Nanobody edits against plant L-dopachrome isomerase

The starting design is a 126-residue nanobody that sets all three CDR loops against a mostly loop-built surface of L-dopachrome isomerase from land plants. Every structure and outcome here is a prediction, untested by experiment.

Target sequence: MPTLNLYTNVPVDTVVASDILKDATKAVAKIIGKPESYVMILLNGSVPIAFAGTEAPAAYGELISIGGLGPSVNGKLSSTIAEILETKLSIDCSRFYIKFYDVQRSFFGFNGSTF

Starting design: QVQLQESGGGLVAAGGSLRLSCAASGNNFILPVMGWYRQAPGKERELVASIDVFGITNYADSVKGRFTISRDNAKNTVYLAMASLKPEDTAVYYCAAIDPEDLTIELDDPSAYDYWGQGTQVTVSS

Predicted starting complex, target first:
Amino acid sequence: MPTLNLYTNVPVDTVVASDILKDATKAVAKIIGKPESYVMILLNGSVPIAFAGTEAPAAYGELISIGGLGPSVNGKLSSTIAEILETKLSIDCSRFYIKFYDVQRSFFGFNGSTF
Amino acid sequence: QVQLQESGGGLVAAGGSLRLSCAASGNNFILPVMGWYRQAPGKERELVASIDVFGITNYADSVKGRFTISRDNAKNTVYLAMASLKPEDTAVYYCAAIDPEDLTIELDDPSAYDYWGQGTQVTVSS
């Protein structure tokens, strides 16, 4: 149930997108300690973004999880996702924001119900 | 409160078959992992099999090829089909489930499981 939603103003072709989705799935699952089968990654390229008054390459992320988050885990998630975006999309880590959401199971829907 | 109720245990001859069932009841939420543990006299509780909502299974080496775990998500029920039973399979079999908030990759660690049934005895006679 960890869900990472990524937005960037960088255009992302299909091959690079697939590579990012795979790397992010493995990283999120490993760092949070949840099975990969419960991880969802969304990647939205070519989204208009201004950061510090400029449209230079940037990204924004949201990570939602039912538990498994905290200061240490969040720090590792932030740095690892930033490395993926820098390596794959040439986005400077200083131009990436990510927000973390720890949600209760009743506020997370799946399979026509909640967790 | 989630409640797990086992059924289907009993006495069976070596080489025989048995089918365990475990029905979950309680609050309206999904149990991401359900499974079976067993405990023989004088031994620690050990994982037999686990299954998630996607049908991904994990088996102890000692039961691979002989036991099959399955799950009916609509009925909140997990099953264990046991074939080619051996005297070494004699144990109390416990149904177990993981709360979504405690979901972990360490599925063979009994401390990962939040909900436990009362247990059902399986005895395999030689």

Numbering runs sequentially along each chain. CDR1 lies against target Arg105 and the tail from Phe110 to Phe115, and also reaches target Tyr38. CDR2 covers target Ser37, Tyr38 and Phe110. CDR3 stretches from target Arg105, past Ile66 and Met1, to the target's Gly33–Pro35 loop. Each mutant is compared with the parent, the best design so far.

1. Val53→Trp with Ile105→Asp seems, in the model, to help binding greatly. In CDR2, Trp53 keeps target Phe110, reaches Asn111 and trades packing on Tyr38 for a backbone hydrogen bond. In CDR3, Asp105 keeps the backbone bond to target Gly33 and adds packing along Gly33–Pro35. Binder Asp52 and Glu101 gain hydrogen bonds, while Ile30 loses its bond to target Thr114. Broader coverage may explain the gain, though neither edit is isolated. Both carry forward.

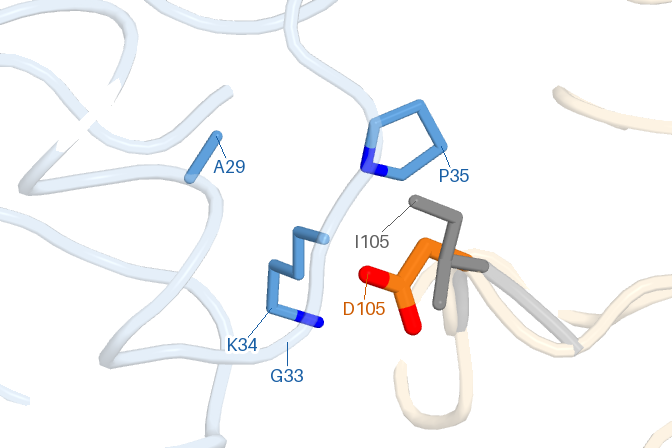
Ile105→Asp beside target Gly33, Lys34 and Pro35, with the old side chain gray, the new one orange and target residues blue. Each close-up shows one of several predicted models, with close polar atoms joined by dashes; some don't hold up in repeat predictions, and the text doesn't count them.

2. Introduced into CDR1, Pro32→Val is a predicted improvement for binding. Valine keeps proline's packing and backbone bond with target Tyr38 and also meets Phe115, so a branched hydrophobic group plausibly suits this aromatic patch. Binder Phe29 leaves target Phe115, and binder Glu101 gains a salt bridge to target Arg105. This mutant becomes the parent.

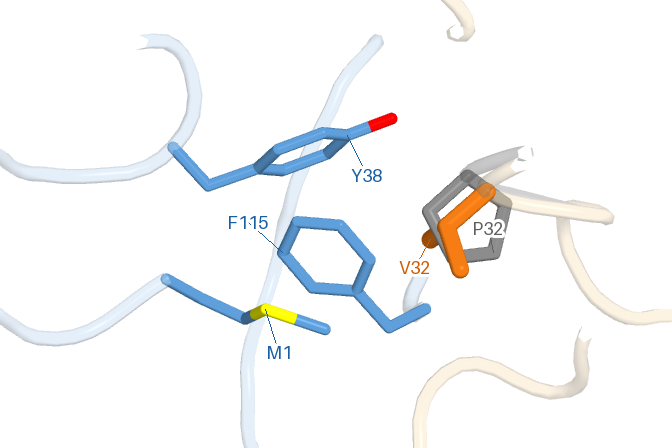
Pro32→Val with target Met1, Tyr38 and Phe115.

3. Against this target, Ile30→His with Asp99→Gln is computed to be favorable. In CDR1, Ile30 rests only on target Phe110, whereas His30 adds Asn111 and Phe115 and hydrogen-bonds to the backbone of Thr114 and Phe115. In CDR3, Gln99 gives up a salt bridge to target Arg105. A ring that both packs and bonds may outweigh that loss, but the effects are not separated. Both edits are kept.

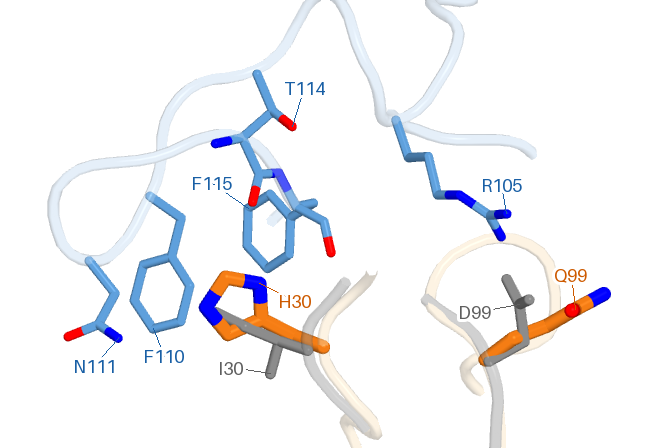
Ile30→His and Asp99→Gln with target Arg105, Phe110, Asn111, Thr114 and Phe115.

4. With Phe29→Asp, binding drops, per the model. The CDR1 ring lies against target Arg105, while aspartate only grazes target Thr114 and Phe115 and makes no salt bridge. Binder His30 also loses its bonds to the backbone of target Phe115, suggesting that the ring helps seat the loop. The parent stays.

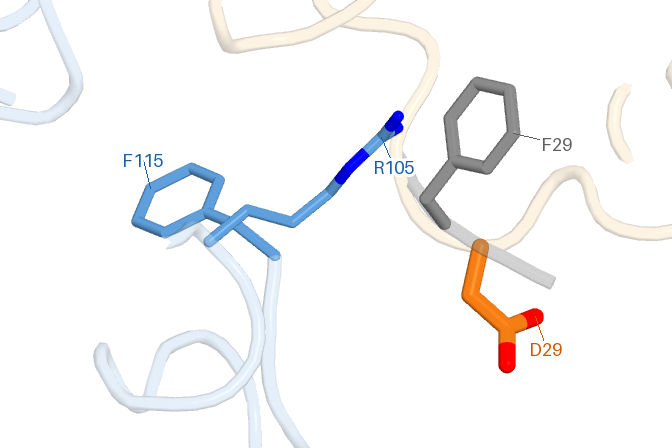
Phe29→Asp with target Arg105 and Phe115.

5. Thr104→Ser with Asp105→Gly seems to hurt predicted binding. CDR3 position 104 makes only glancing contact either way. Gly105 retains the backbone bond to target Gly33 but loses packing on Gly33 and Lys34, and binder Leu103 stops packing against that lysine. Lost contact and a more flexible loop are plausible causes. Neither edit is kept.

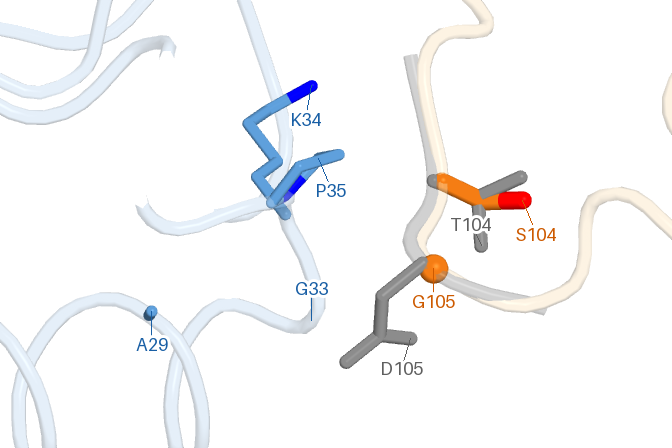
Thr104→Ser and Asp105→Gly with target Gly33, Lys34 and Pro35.

6. Introduced into CDR2, Asp52→Gly is an improvement for modelled binding. Glycine gives up a hydrogen bond to target Ser37 and most contact with Tyr38, but neighbouring binder Trp53 now settles against that tyrosine. Removing the side chain may let the larger ring fit better, or spare the cost of partly burying a charge. The edit joins the parent.

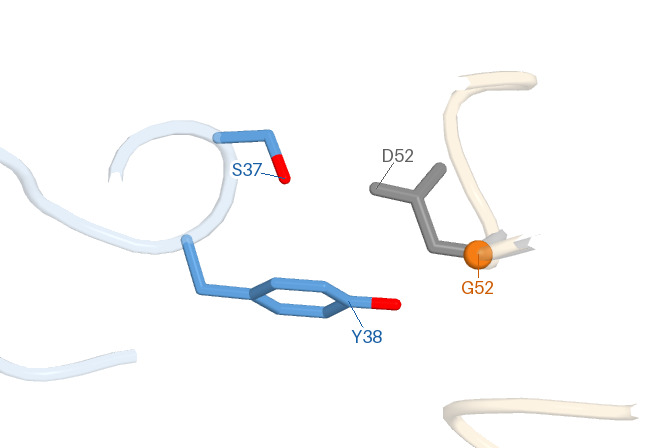
Asp52→Gly with target Ser37 and Tyr38.

7. Against this target, Trp53→Tyr is predicted to be unfavorable. Tyrosine preserves the CDR2 contacts with target Tyr38 and Phe110 and adds a hydrogen bond to target Asn111, although binder His30 loses its packing there. The new bond apparently cannot replace tryptophan's broader ring. Trp53 stays.

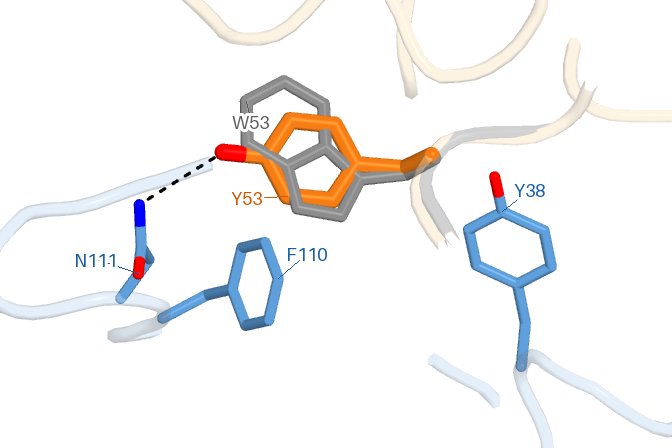
Trp53→Tyr with target Tyr38, Phe110 and Asn111.

8. With His30→Asn and Val32→Ala, modelled binding drops sharply. Asn30 still touches target Phe115 but loses Phe110, Asn111 and the hydrogen bonds to the tail. Ala32 keeps its backbone bond to target Tyr38 but no longer packs against Tyr38 or Phe115. Both smaller residues probably leave CDR1 underfilled, in unknown proportions. The parent is unchanged.

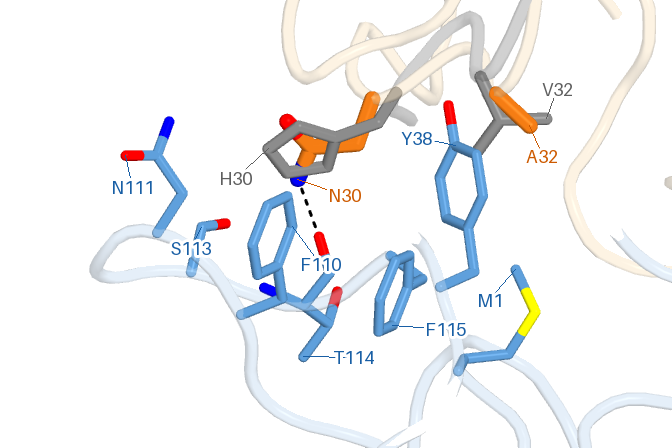
His30→Asn and Val32→Ala with target Tyr38, Phe110, Asn111, Thr114 and Phe115.

9. Leu103→Phe seems, in the model, to hurt binding badly. This CDR3 leucine nestles among target Met1, Lys34, Pro35 and Tyr38, with a backbone bond to Lys34. Phenylalanine loses Met1, Tyr38 and that bond, lying along target Gly33–Pro35 instead, and CDR1 contacts rearrange. The ring is probably too bulky or rigid for leucine's niche. Leu103 stays.

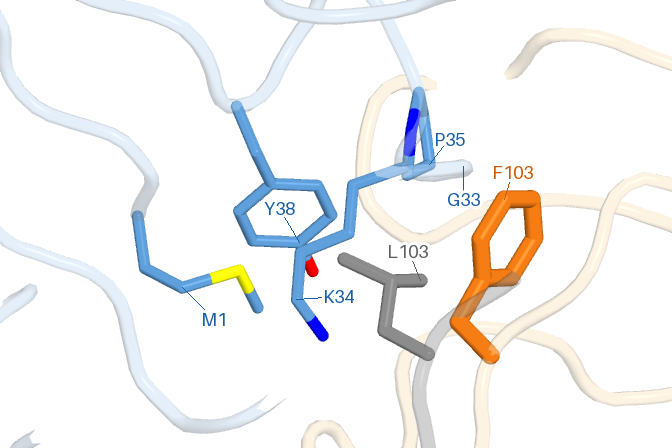
Leu103→Phe with target Met1, Gly33, Lys34, Pro35 and Tyr38.

10. Introduced together, Phe54→Asp and Leu103→Arg are a large predicted setback for binding. In CDR2, Asp54 hydrogen-bonds to target Ser37 but loses the ring's contacts with Tyr38 and Phe110. Arg103 leaves leucine's niche and bonds to the backbone of target Ile32. Charged groups likely suit these largely nonpolar spots poorly, though either edit could dominate. Both are dropped.

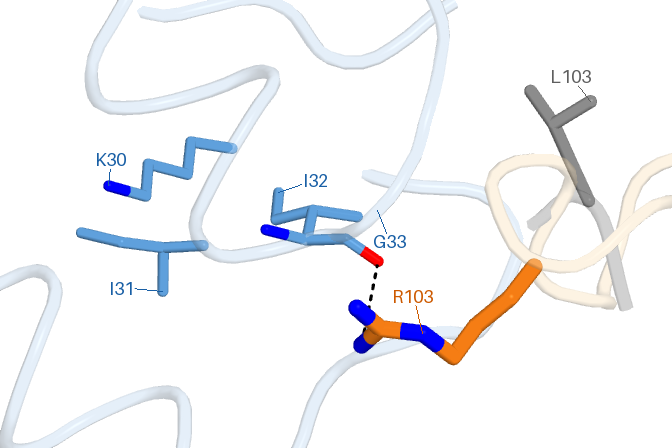
Leu103→Arg with target Lys30, Ile31, Ile32 and Gly33, the old binder laid onto the new pose.

11. Against this target, Leu103→Val with Asp105→Thr is computed to be strongly unfavorable. The shorter Val103 keeps target Met1, Lys34 and Pro35 but misses Tyr38. Thr105 lies against target Lys34 and Pro35 without the backbone bond to Gly33. Either loss may matter, and new CDR3 contacts with target Ile66 apparently do not compensate. The parent stands.

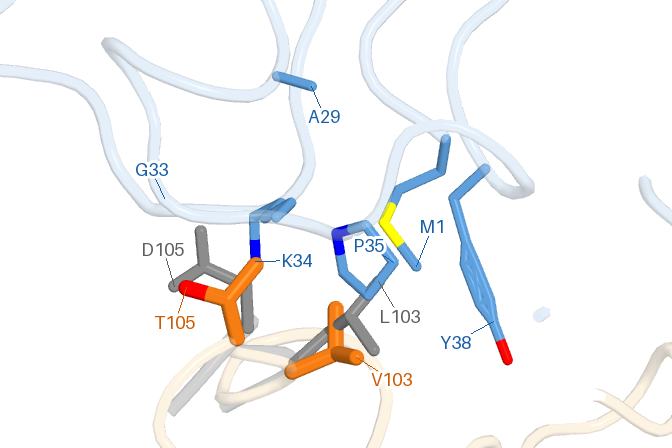
Leu103→Val and Asp105→Thr with target Met1, Gly33, Lys34, Pro35 and Tyr38.

12. With Asp105→Tyr, binding holds about steady, per the model. Tyrosine retains aspartate's contacts with target Gly33 and Lys34, adds packing on target Lys30 and Pro35, and bonds to the Lys30 backbone. The extra contacts bring no clear gain, and a negative charge seems dispensable here. The parent keeps Asp105.

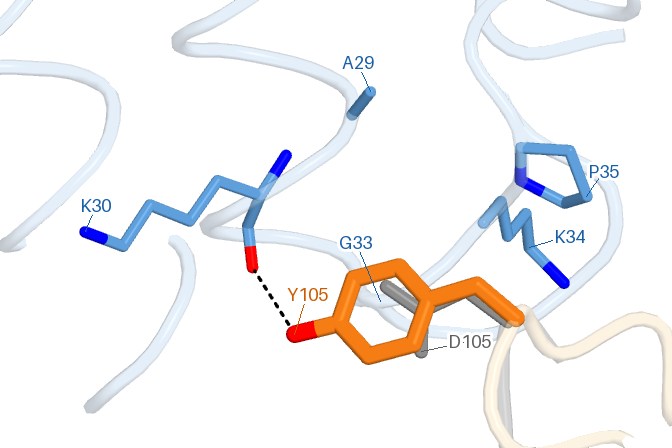
Asp105→Tyr with target Lys30, Gly33, Lys34 and Pro35.

13. Phe29→Glu with Phe54→Tyr seems to hurt predicted binding severely. In the parent, Phe29 rests on target Arg105, and Phe54 on target Ser37, Tyr38 and Phe110. The mutant cannot be placed reliably on the target, so contacts cannot explain the result or single out an edit. Neither carries forward.

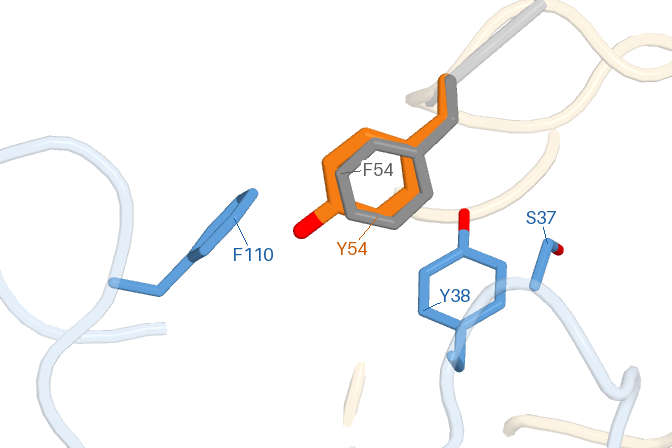
Phe54→Tyr with target Ser37, Tyr38 and Phe110, the mutant laid onto the parent's pose.

14. Introduced into CDR3, Pro100→Val is a setback for modelled binding. Valine keeps target Arg105 and Phe115 and adds Met1 and Ile66. However, binder Phe29 leaves target Arg105, and target Phe115 loses its backbone-to-backbone bond with binder His30 and its packing with binder Val32. Proline's rigidity may help the two loops sit together. Pro100 stays.

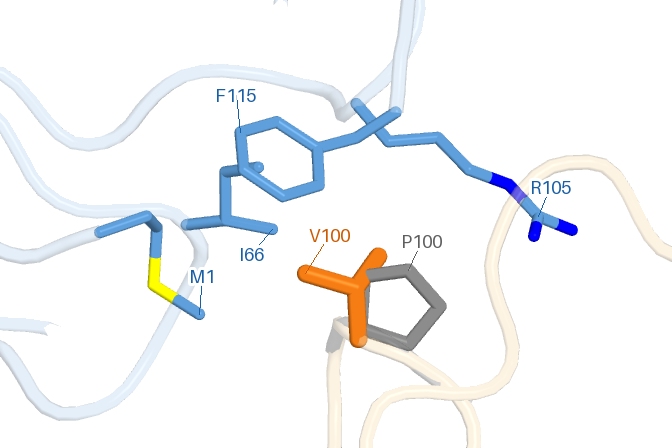
Pro100→Val with target Met1, Ile66, Arg105 and Phe115.

15. Against this target, Phe29→His is predicted to be unfavorable. Histidine keeps the CDR1 packing against target Arg105 and adds a hydrogen bond to it, so the contacts alone do not explain the decline. A less polar ring may simply lie better against arginine. Phe29 stays.

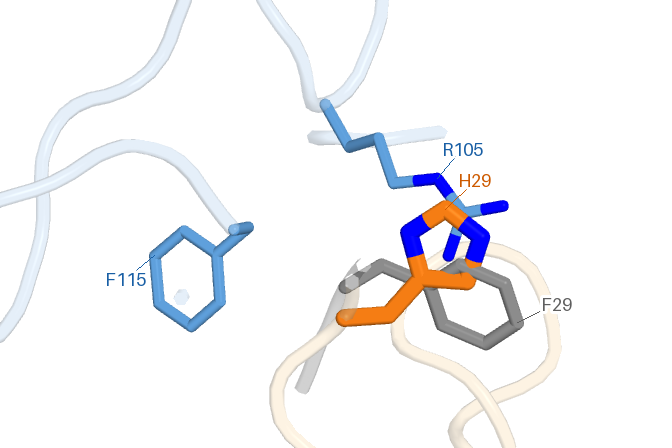
Phe29→His with target Arg105 and Phe115.

The best design overall is mutant 6, which carries Ile30→His, Pro32→Val, Asp52→Gly, Val53→Trp, Asp99→Gln and Ile105→Asp. It is predicted to bind far better than the starting design, with a confidently modelled interface.

Final design: QVQLQESGGGLVAAGGSLRLSCAASGNNFHLVVMGWYRQAPGKERELVASIGWFGITNYADSVKGRFTISRDNAKNTVYLAMASLKPEDTAVYYCAAIQPEDLTDELDDPSAYDYWGQGTQVTVSS

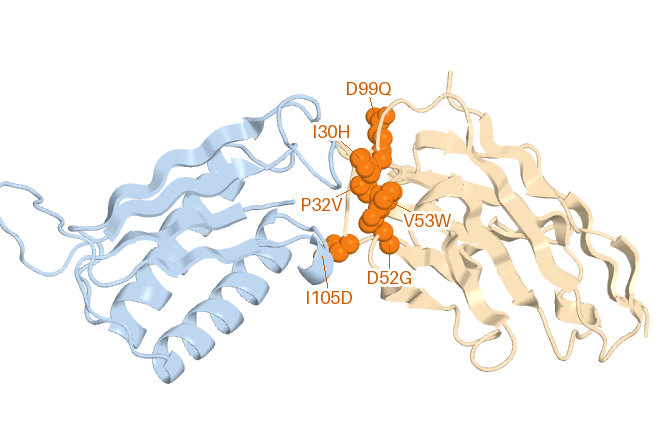
The whole final complex, with the target pale blue, the binder pale orange and side chains that differ from the start as orange spheres.

The predictions favor a binder that covers target Tyr38, Phe110 and Phe115 with closely fitting rings and hydrophobic groups. In CDR1, that means phenylalanine at 29 against target Arg105, histidine at 30 to pack and hydrogen-bond along the tail, and valine at 32. In CDR2, they favor tryptophan at 53 and phenylalanine at 54, with a small residue at 52. In CDR3, they favor proline at 100 and leucine at 103, with Glu101 supplying a salt bridge to target Arg105. Binder position 105 accepts aspartate or tyrosine, both of which pack against the target loop while keeping the backbone bond to its Gly33.

The predictions disfavor polar replacements at 29, a smaller ring at 53 and a bulkier group at 103. From paired edits only, they also argue against shrinking 30 and 32, charging 54 or 103, shortening 103, and placing glycine or threonine at 105. An added contact is a poor guide by itself, especially when existing packing is lost elsewhere.